Client: A tryptophan on one of the target's helices stands out in this site. The target is an antibiotic biosynthesis monooxygenase from the Pseudomonas aeruginosa group: MPALNPASHVVSIRARRGQSQLLGQRLHALALLGRAVPGCLRYEVSQAGEDADLWLIHSAWSDEDALLAHLCGEAQRVFAEVLWQALAATLEIEERIL

The starting minibinder has 70 residues: QTYSVNMSFEFEDDDLTEPRLEFIEKMIEKIEEFEKQIEENKDNPKMSHAVKRKRAILRNIAGRLIKAAQ

Folding the sequences together gives this model.
């Protein structure tokens, strides 16, 4: 059987003017769903440093398949809603491959 | 060796309705860029799989936005 490959994932989302609280509510709801996924080791949502409009999601996963299932499931649904409702000015997704 | 696979979008904040169409256009452009990266990295499975994941996420998001616009 192939070995499981751990993965980490960072999403950076800048809220549009006046939308940071609502954006944060949507991301915290996503975090609750993400933490319930088997294979999720951590799922944290925070505001970045001194910038109240910049939100960060840090997640860590025991294997890439669990992360992929989450990203293609609830995560992409939430990201699409955030964009459709014009809550975000920027969206950046970073994956580090070791 | 460590690799980083990113996607990033940034839009002017001057019309809340218009950003939806601009998001779709930028996502399509990025999907095309990822398709090139997959071919360029066909001999590096970790990189090509990561780019394929990003492409899949963008395709799903763009599809939902296109459907919502109809």

How do they meet?

Consultant: Nothing here is lab-measured; the structures and every verdict come from prediction. The binder's strand pairs with the target's strand from Ala89 to Ile97, while its two helices cover a neighbouring surface that includes that tryptophan, Trp84. Each design is compared with the incumbent, the best so far.

Client: What does p.Phe23Val do in the binder's first helix?

Consultant: It is predicted to be harmless, but the incumbent stays. Valine still touches target Leu83, as phenylalanine does, so a smaller hydrophobic side chain seems sufficient.

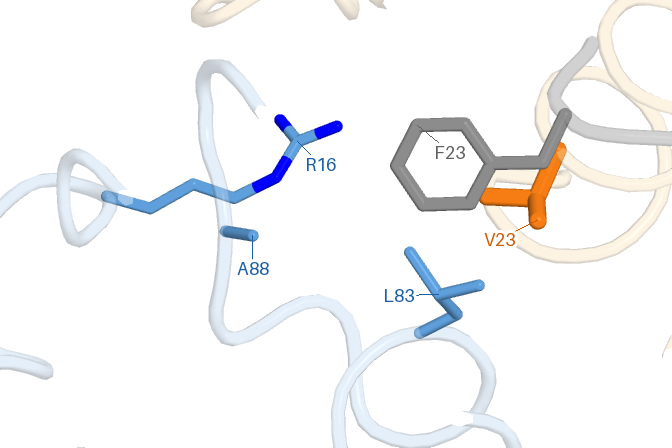
Binder p.Phe23Val, with the old side chain gray, the new one orange, and target Arg16, Leu83 and Ala88 blue. In every panel, a dashed line is a polar contact in that particular model; the discussion ignores those that don't recur across predictions.

Client: And p.Ala69Phe, at the end of the second helix?

Consultant: Predicted affinity holds steady, and alanine stays. Either side chain rests against target Trp84, and the ring finds no additional partner.

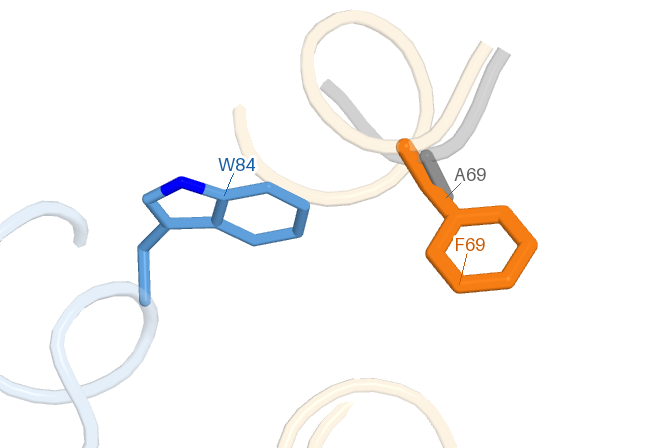
Binder p.Ala69Phe beside target Trp84.

Client: What about p.Asp13Leu, in the loop after the strand?

Consultant: That design scores below the incumbent. Aspartate forms a salt bridge with target Arg16, which leucine cannot do. That may explain the drop, but the variant's placement is too uncertain to describe its contacts.

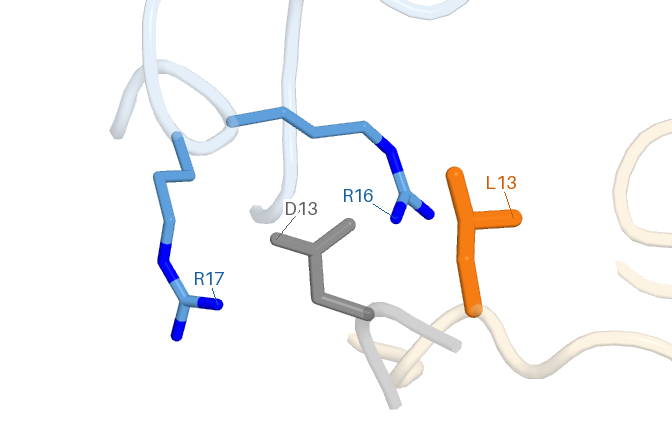
Binder p.Asp13Leu laid onto the earlier design's pose, with target Arg16 and Arg17.

Client: Within the strand, how does p.Ser8Val fare?

Consultant: It scores level with the incumbent and is not kept. Valine generally suits strands, but here it simply lies against target Glu92, as serine does.

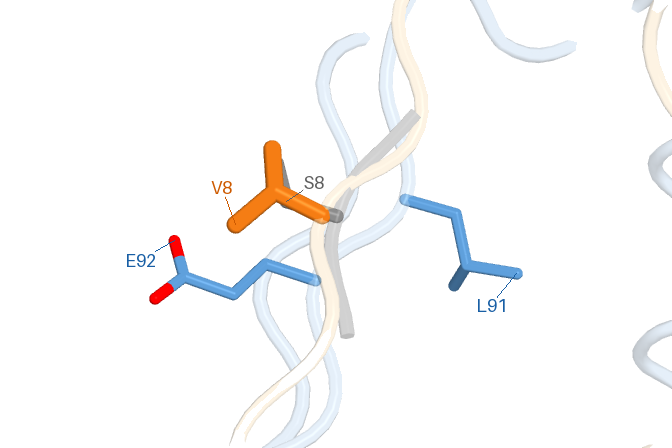
Binder p.Ser8Val with target Leu91 and Glu92.

Client: What happens with p.Arg64Gln in the second helix?

Consultant: Predicted affinity hardly moves, so arginine remains. It touches target Ala80 and Arg77, bringing two positive charges close. Glutamine keeps only the Ala80 contact, so reduced repulsion and lost packing may cancel.

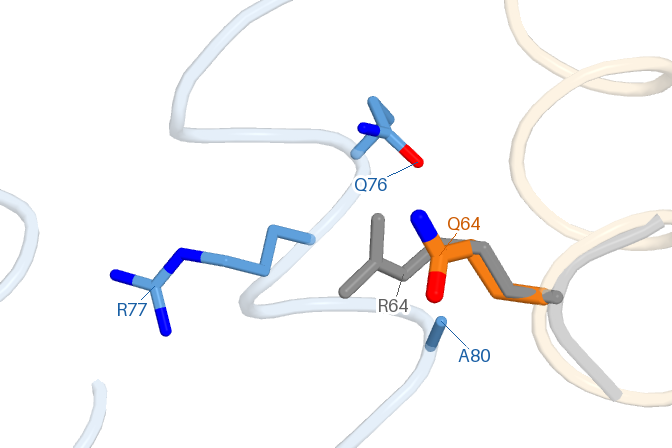
Binder p.Arg64Gln with target Gln76, Arg77 and Ala80.

Client: And p.Ile61Gln, one turn earlier?

Consultant: This is expected to be a weaker binder. Isoleucine sits against target Gln76, Phe79 and Ala80, a largely nonpolar patch that probably suits an amide poorly. The variant cannot be placed reliably, so its contacts are unknown.

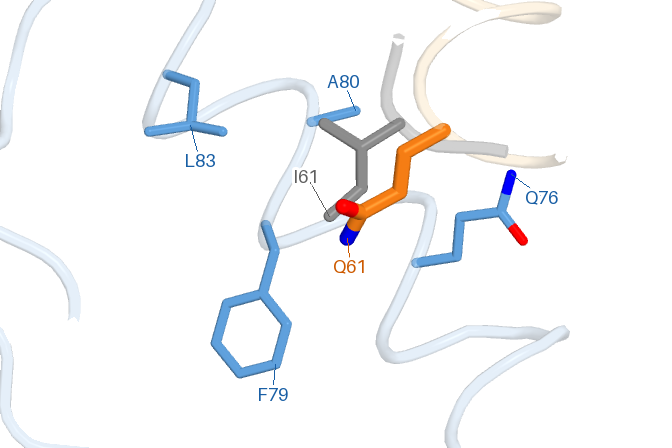
Binder p.Ile61Gln with target Gln76, Phe79, Ala80 and Leu83.

Client: How about p.Ile57Phe, on the same helix?

Consultant: Predicted affinity rises, and this design becomes the incumbent. Isoleucine reaches only target Leu71, whereas phenylalanine also reaches Phe79 and Ile93. The ring appears to fill hydrophobic space between the target's helices and strand.

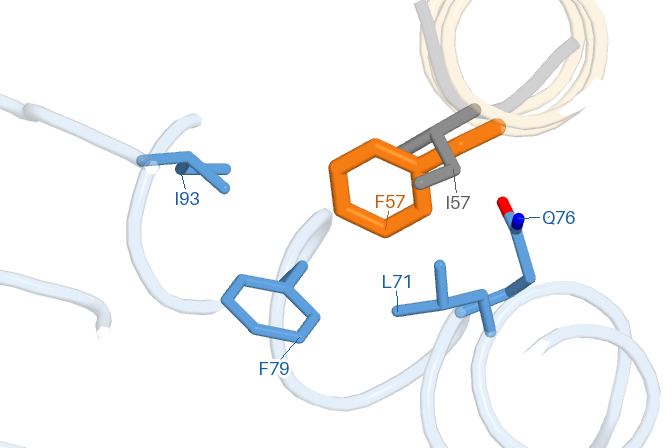
Binder p.Ile57Phe with target Leu71, Gln76, Phe79 and Ile93.

Client: What does p.Pro19Leu do in the first helix?

Consultant: It scores far above the incumbent and is carried forward alongside binder Phe57. Proline has no consistent target contact in that background, while leucine lies against target Arg16 and Ala86. The added packing probably helps, and replacing proline may also steady the helix.

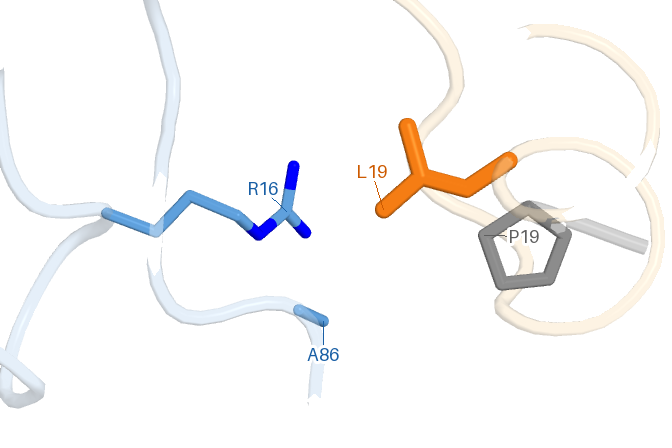
Binder p.Pro19Leu with target Arg16 and Ala86.

Client: Back in the second helix, what about p.Phe57Gln?

Consultant: The change is predicted to be harmful. In this incumbent, the ring touches target Leu71, Ala75, Gln76, Phe79 and Ile93. Glutamine retains only Leu71, like the earlier isoleucine, which suggests that the ring's broad nonpolar surface matters.

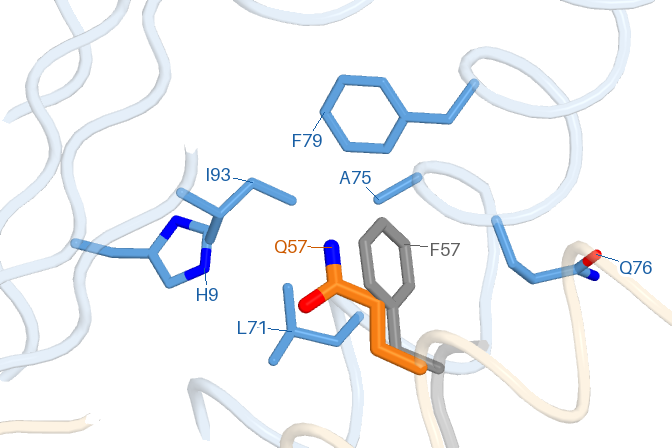
Binder p.Phe57Gln with target His9, Leu71, Ala75, Gln76, Phe79 and Ile93.

Client: And p.Arg64Leu, further along?

Consultant: Predicted affinity falls. Both side chains contact target Gln76, Arg77 and Ala80, but arginine now also hydrogen-bonds to Gln76, which leucine cannot. Since glutamine is tolerated in the starting design, this position may favor polarity more than charge.

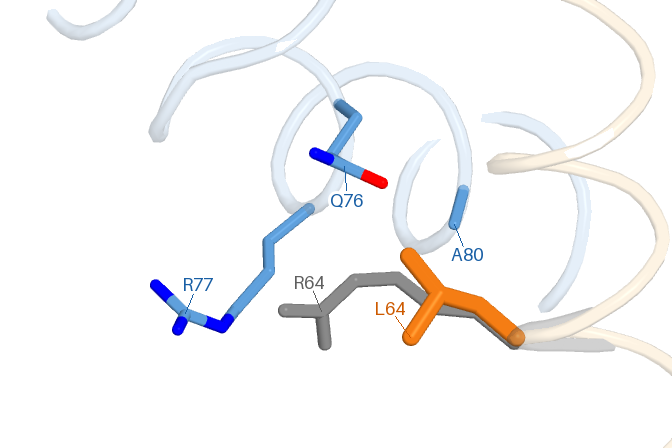
Binder p.Arg64Leu with target Gln76, Arg77 and Ala80.

Client: How does p.Asn60Leu fare, a turn away?

Consultant: It is predicted to be harmless, though it is not adopted. Leucine keeps asparagine's contact with target Gln76 and adds Cys72, without evident benefit.

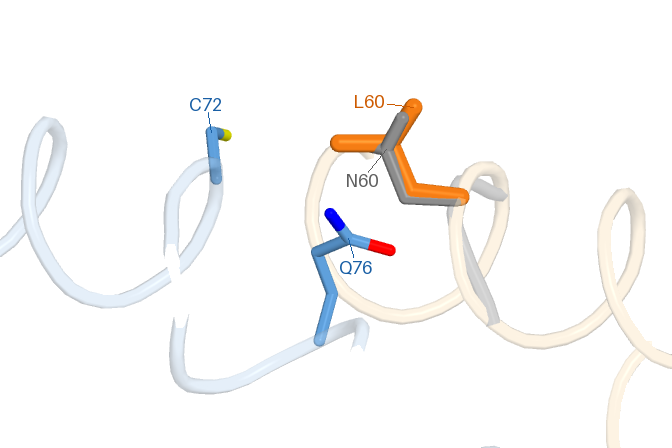
Binder p.Asn60Leu with target Cys72 and Gln76.

Client: What about p.Leu19Asp in the first helix?

Consultant: The design is expected to be a weaker binder, so leucine stays. Aspartate forms a salt bridge with target Arg16 but gives up leucine's packing against Arg16 and Ala86. Taken with proline, this suggests that nonpolar contact is worth more here than charge pairing.

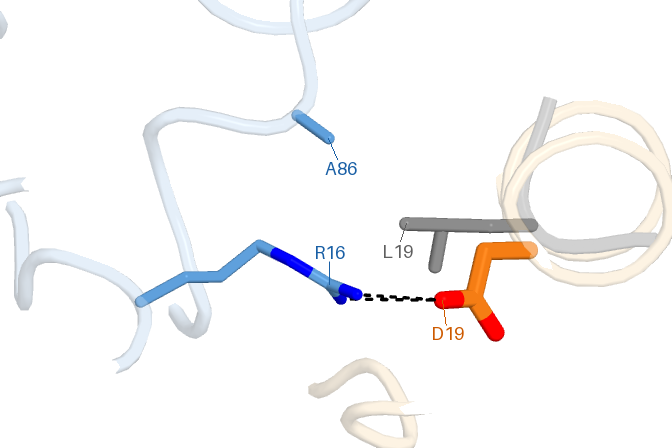
Binder p.Leu19Asp with target Arg16 and Ala86.

Client: And p.Phe9Gly, in the binder's strand?

Consultant: It scores far below the incumbent. Phenylalanine meets target Leu91 through both packing and backbone hydrogen bonding, while glycine holds no lasting contact. The pose shifts and the strands change register: binder Tyr3 pairs with target Ile93 instead of Ile97, and binder Val5 with target Leu91 instead of Glu95. Glycine's flexibility and missing side chain probably both contribute.

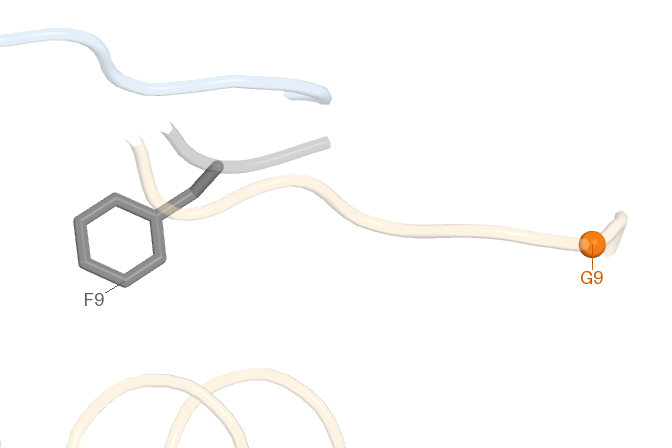
Binder p.Phe9Gly, with the old binder laid onto the new pose and no target residue close enough to draw.

Client: What does p.Ile61Gln do in the present incumbent's second helix?

Consultant: Predicted affinity falls sharply. Glutamine still touches isoleucine's partners, target Gln76, Phe79 and Ala80, and even adds hydrogen bonds to Gln76 and the Ala80 backbone. Those bonds probably fail to repay the cost of burying a polar group.

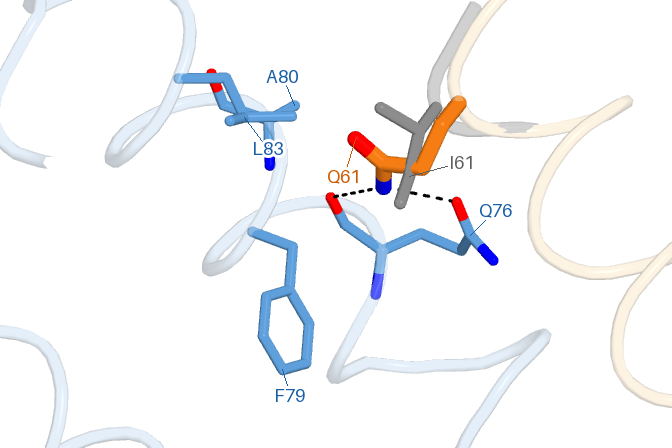
Binder p.Ile61Gln among target Gln76, Phe79, Ala80 and Leu83.

Client: How about p.Lys54Glu, earlier in that helix?

Consultant: It is predicted to be helpful and gives the new incumbent. Lysine hydrogen-bonds to target His9 and forms a salt bridge with target Glu95. Glutamate keeps a bond to His9 but lies against Glu95, a like charge. The contacts do not explain this gain.

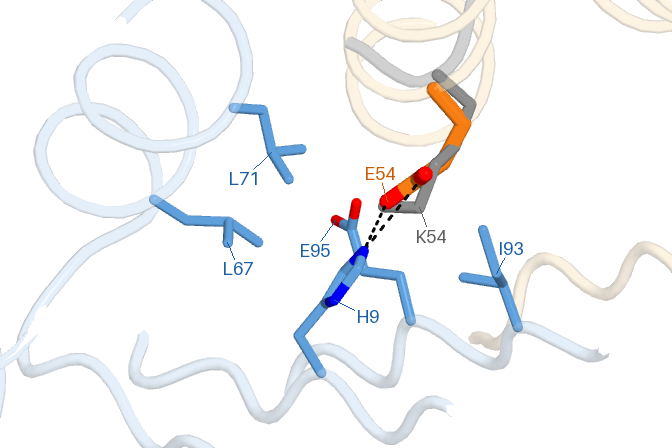
Binder p.Lys54Glu with target His9, Leu67, Leu71, Ile93 and Glu95.

Client: And p.Leu16Glu, early in the first helix?

Consultant: Predicted affinity is about the same, and leucine stays. It only grazes target Trp84 and Ala86, while glutamate settles against Ala86, so the position looks peripheral.

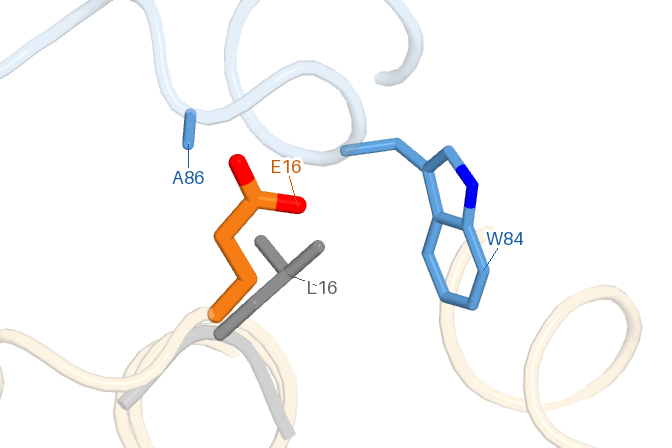
Binder p.Leu16Glu with target Trp84 and Ala86.

Client: Which design comes out best overall?

Consultant: The one carrying p.Pro19Leu, p.Lys54Glu and p.Ile57Phe, which is expected to be a far stronger binder than the start and has a confidently predicted interface: QTYSVNMSFEFEDDDLTELRLEFIEKMIEKIEEFEKQIEENKDNPKMSHAVKRERAFLRNIAGRLIKAAQ

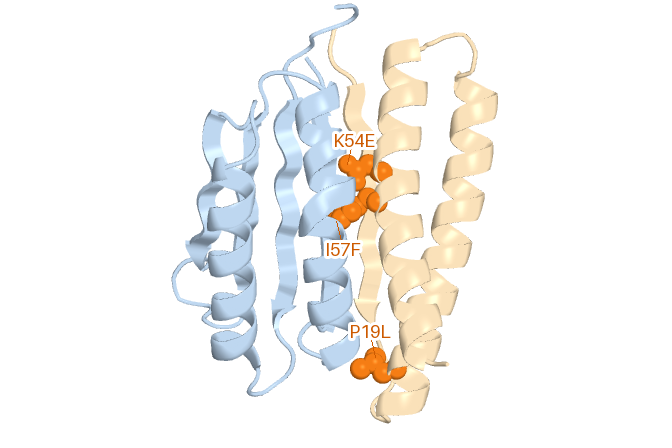
The whole final complex, with the target pale blue, the binder pale orange, and side chains that differ from the start as orange spheres.

Client: So what does this target want from a binder?

Consultant: The predictions favor a strand paired in register with the target's, through binder Tyr3, Val5, Met7, Phe9 and Phe11. On the binder's helices, they favor an aromatic ring at 57 and a hydrophobic side chain at 61, both against target Phe79, plus leucine at 19 against target Arg16 and Ala86. Binder Arg20, Leu65, Ala68 and Ala69 surround target Trp84, though extra bulk at 69 adds nothing.

Among the binder's polar positions, they favor aspartate over leucine at 13, a hydrogen-bonding side chain at 64 and, for unclear reasons, glutamate over lysine at 54. They argue against glycine at 9, proline or aspartate at 19, glutamine at 57 or 61, and leucine at 64. At 19 and 61, a new salt bridge or hydrogen bond is predicted to be a poor exchange for hydrophobic packing.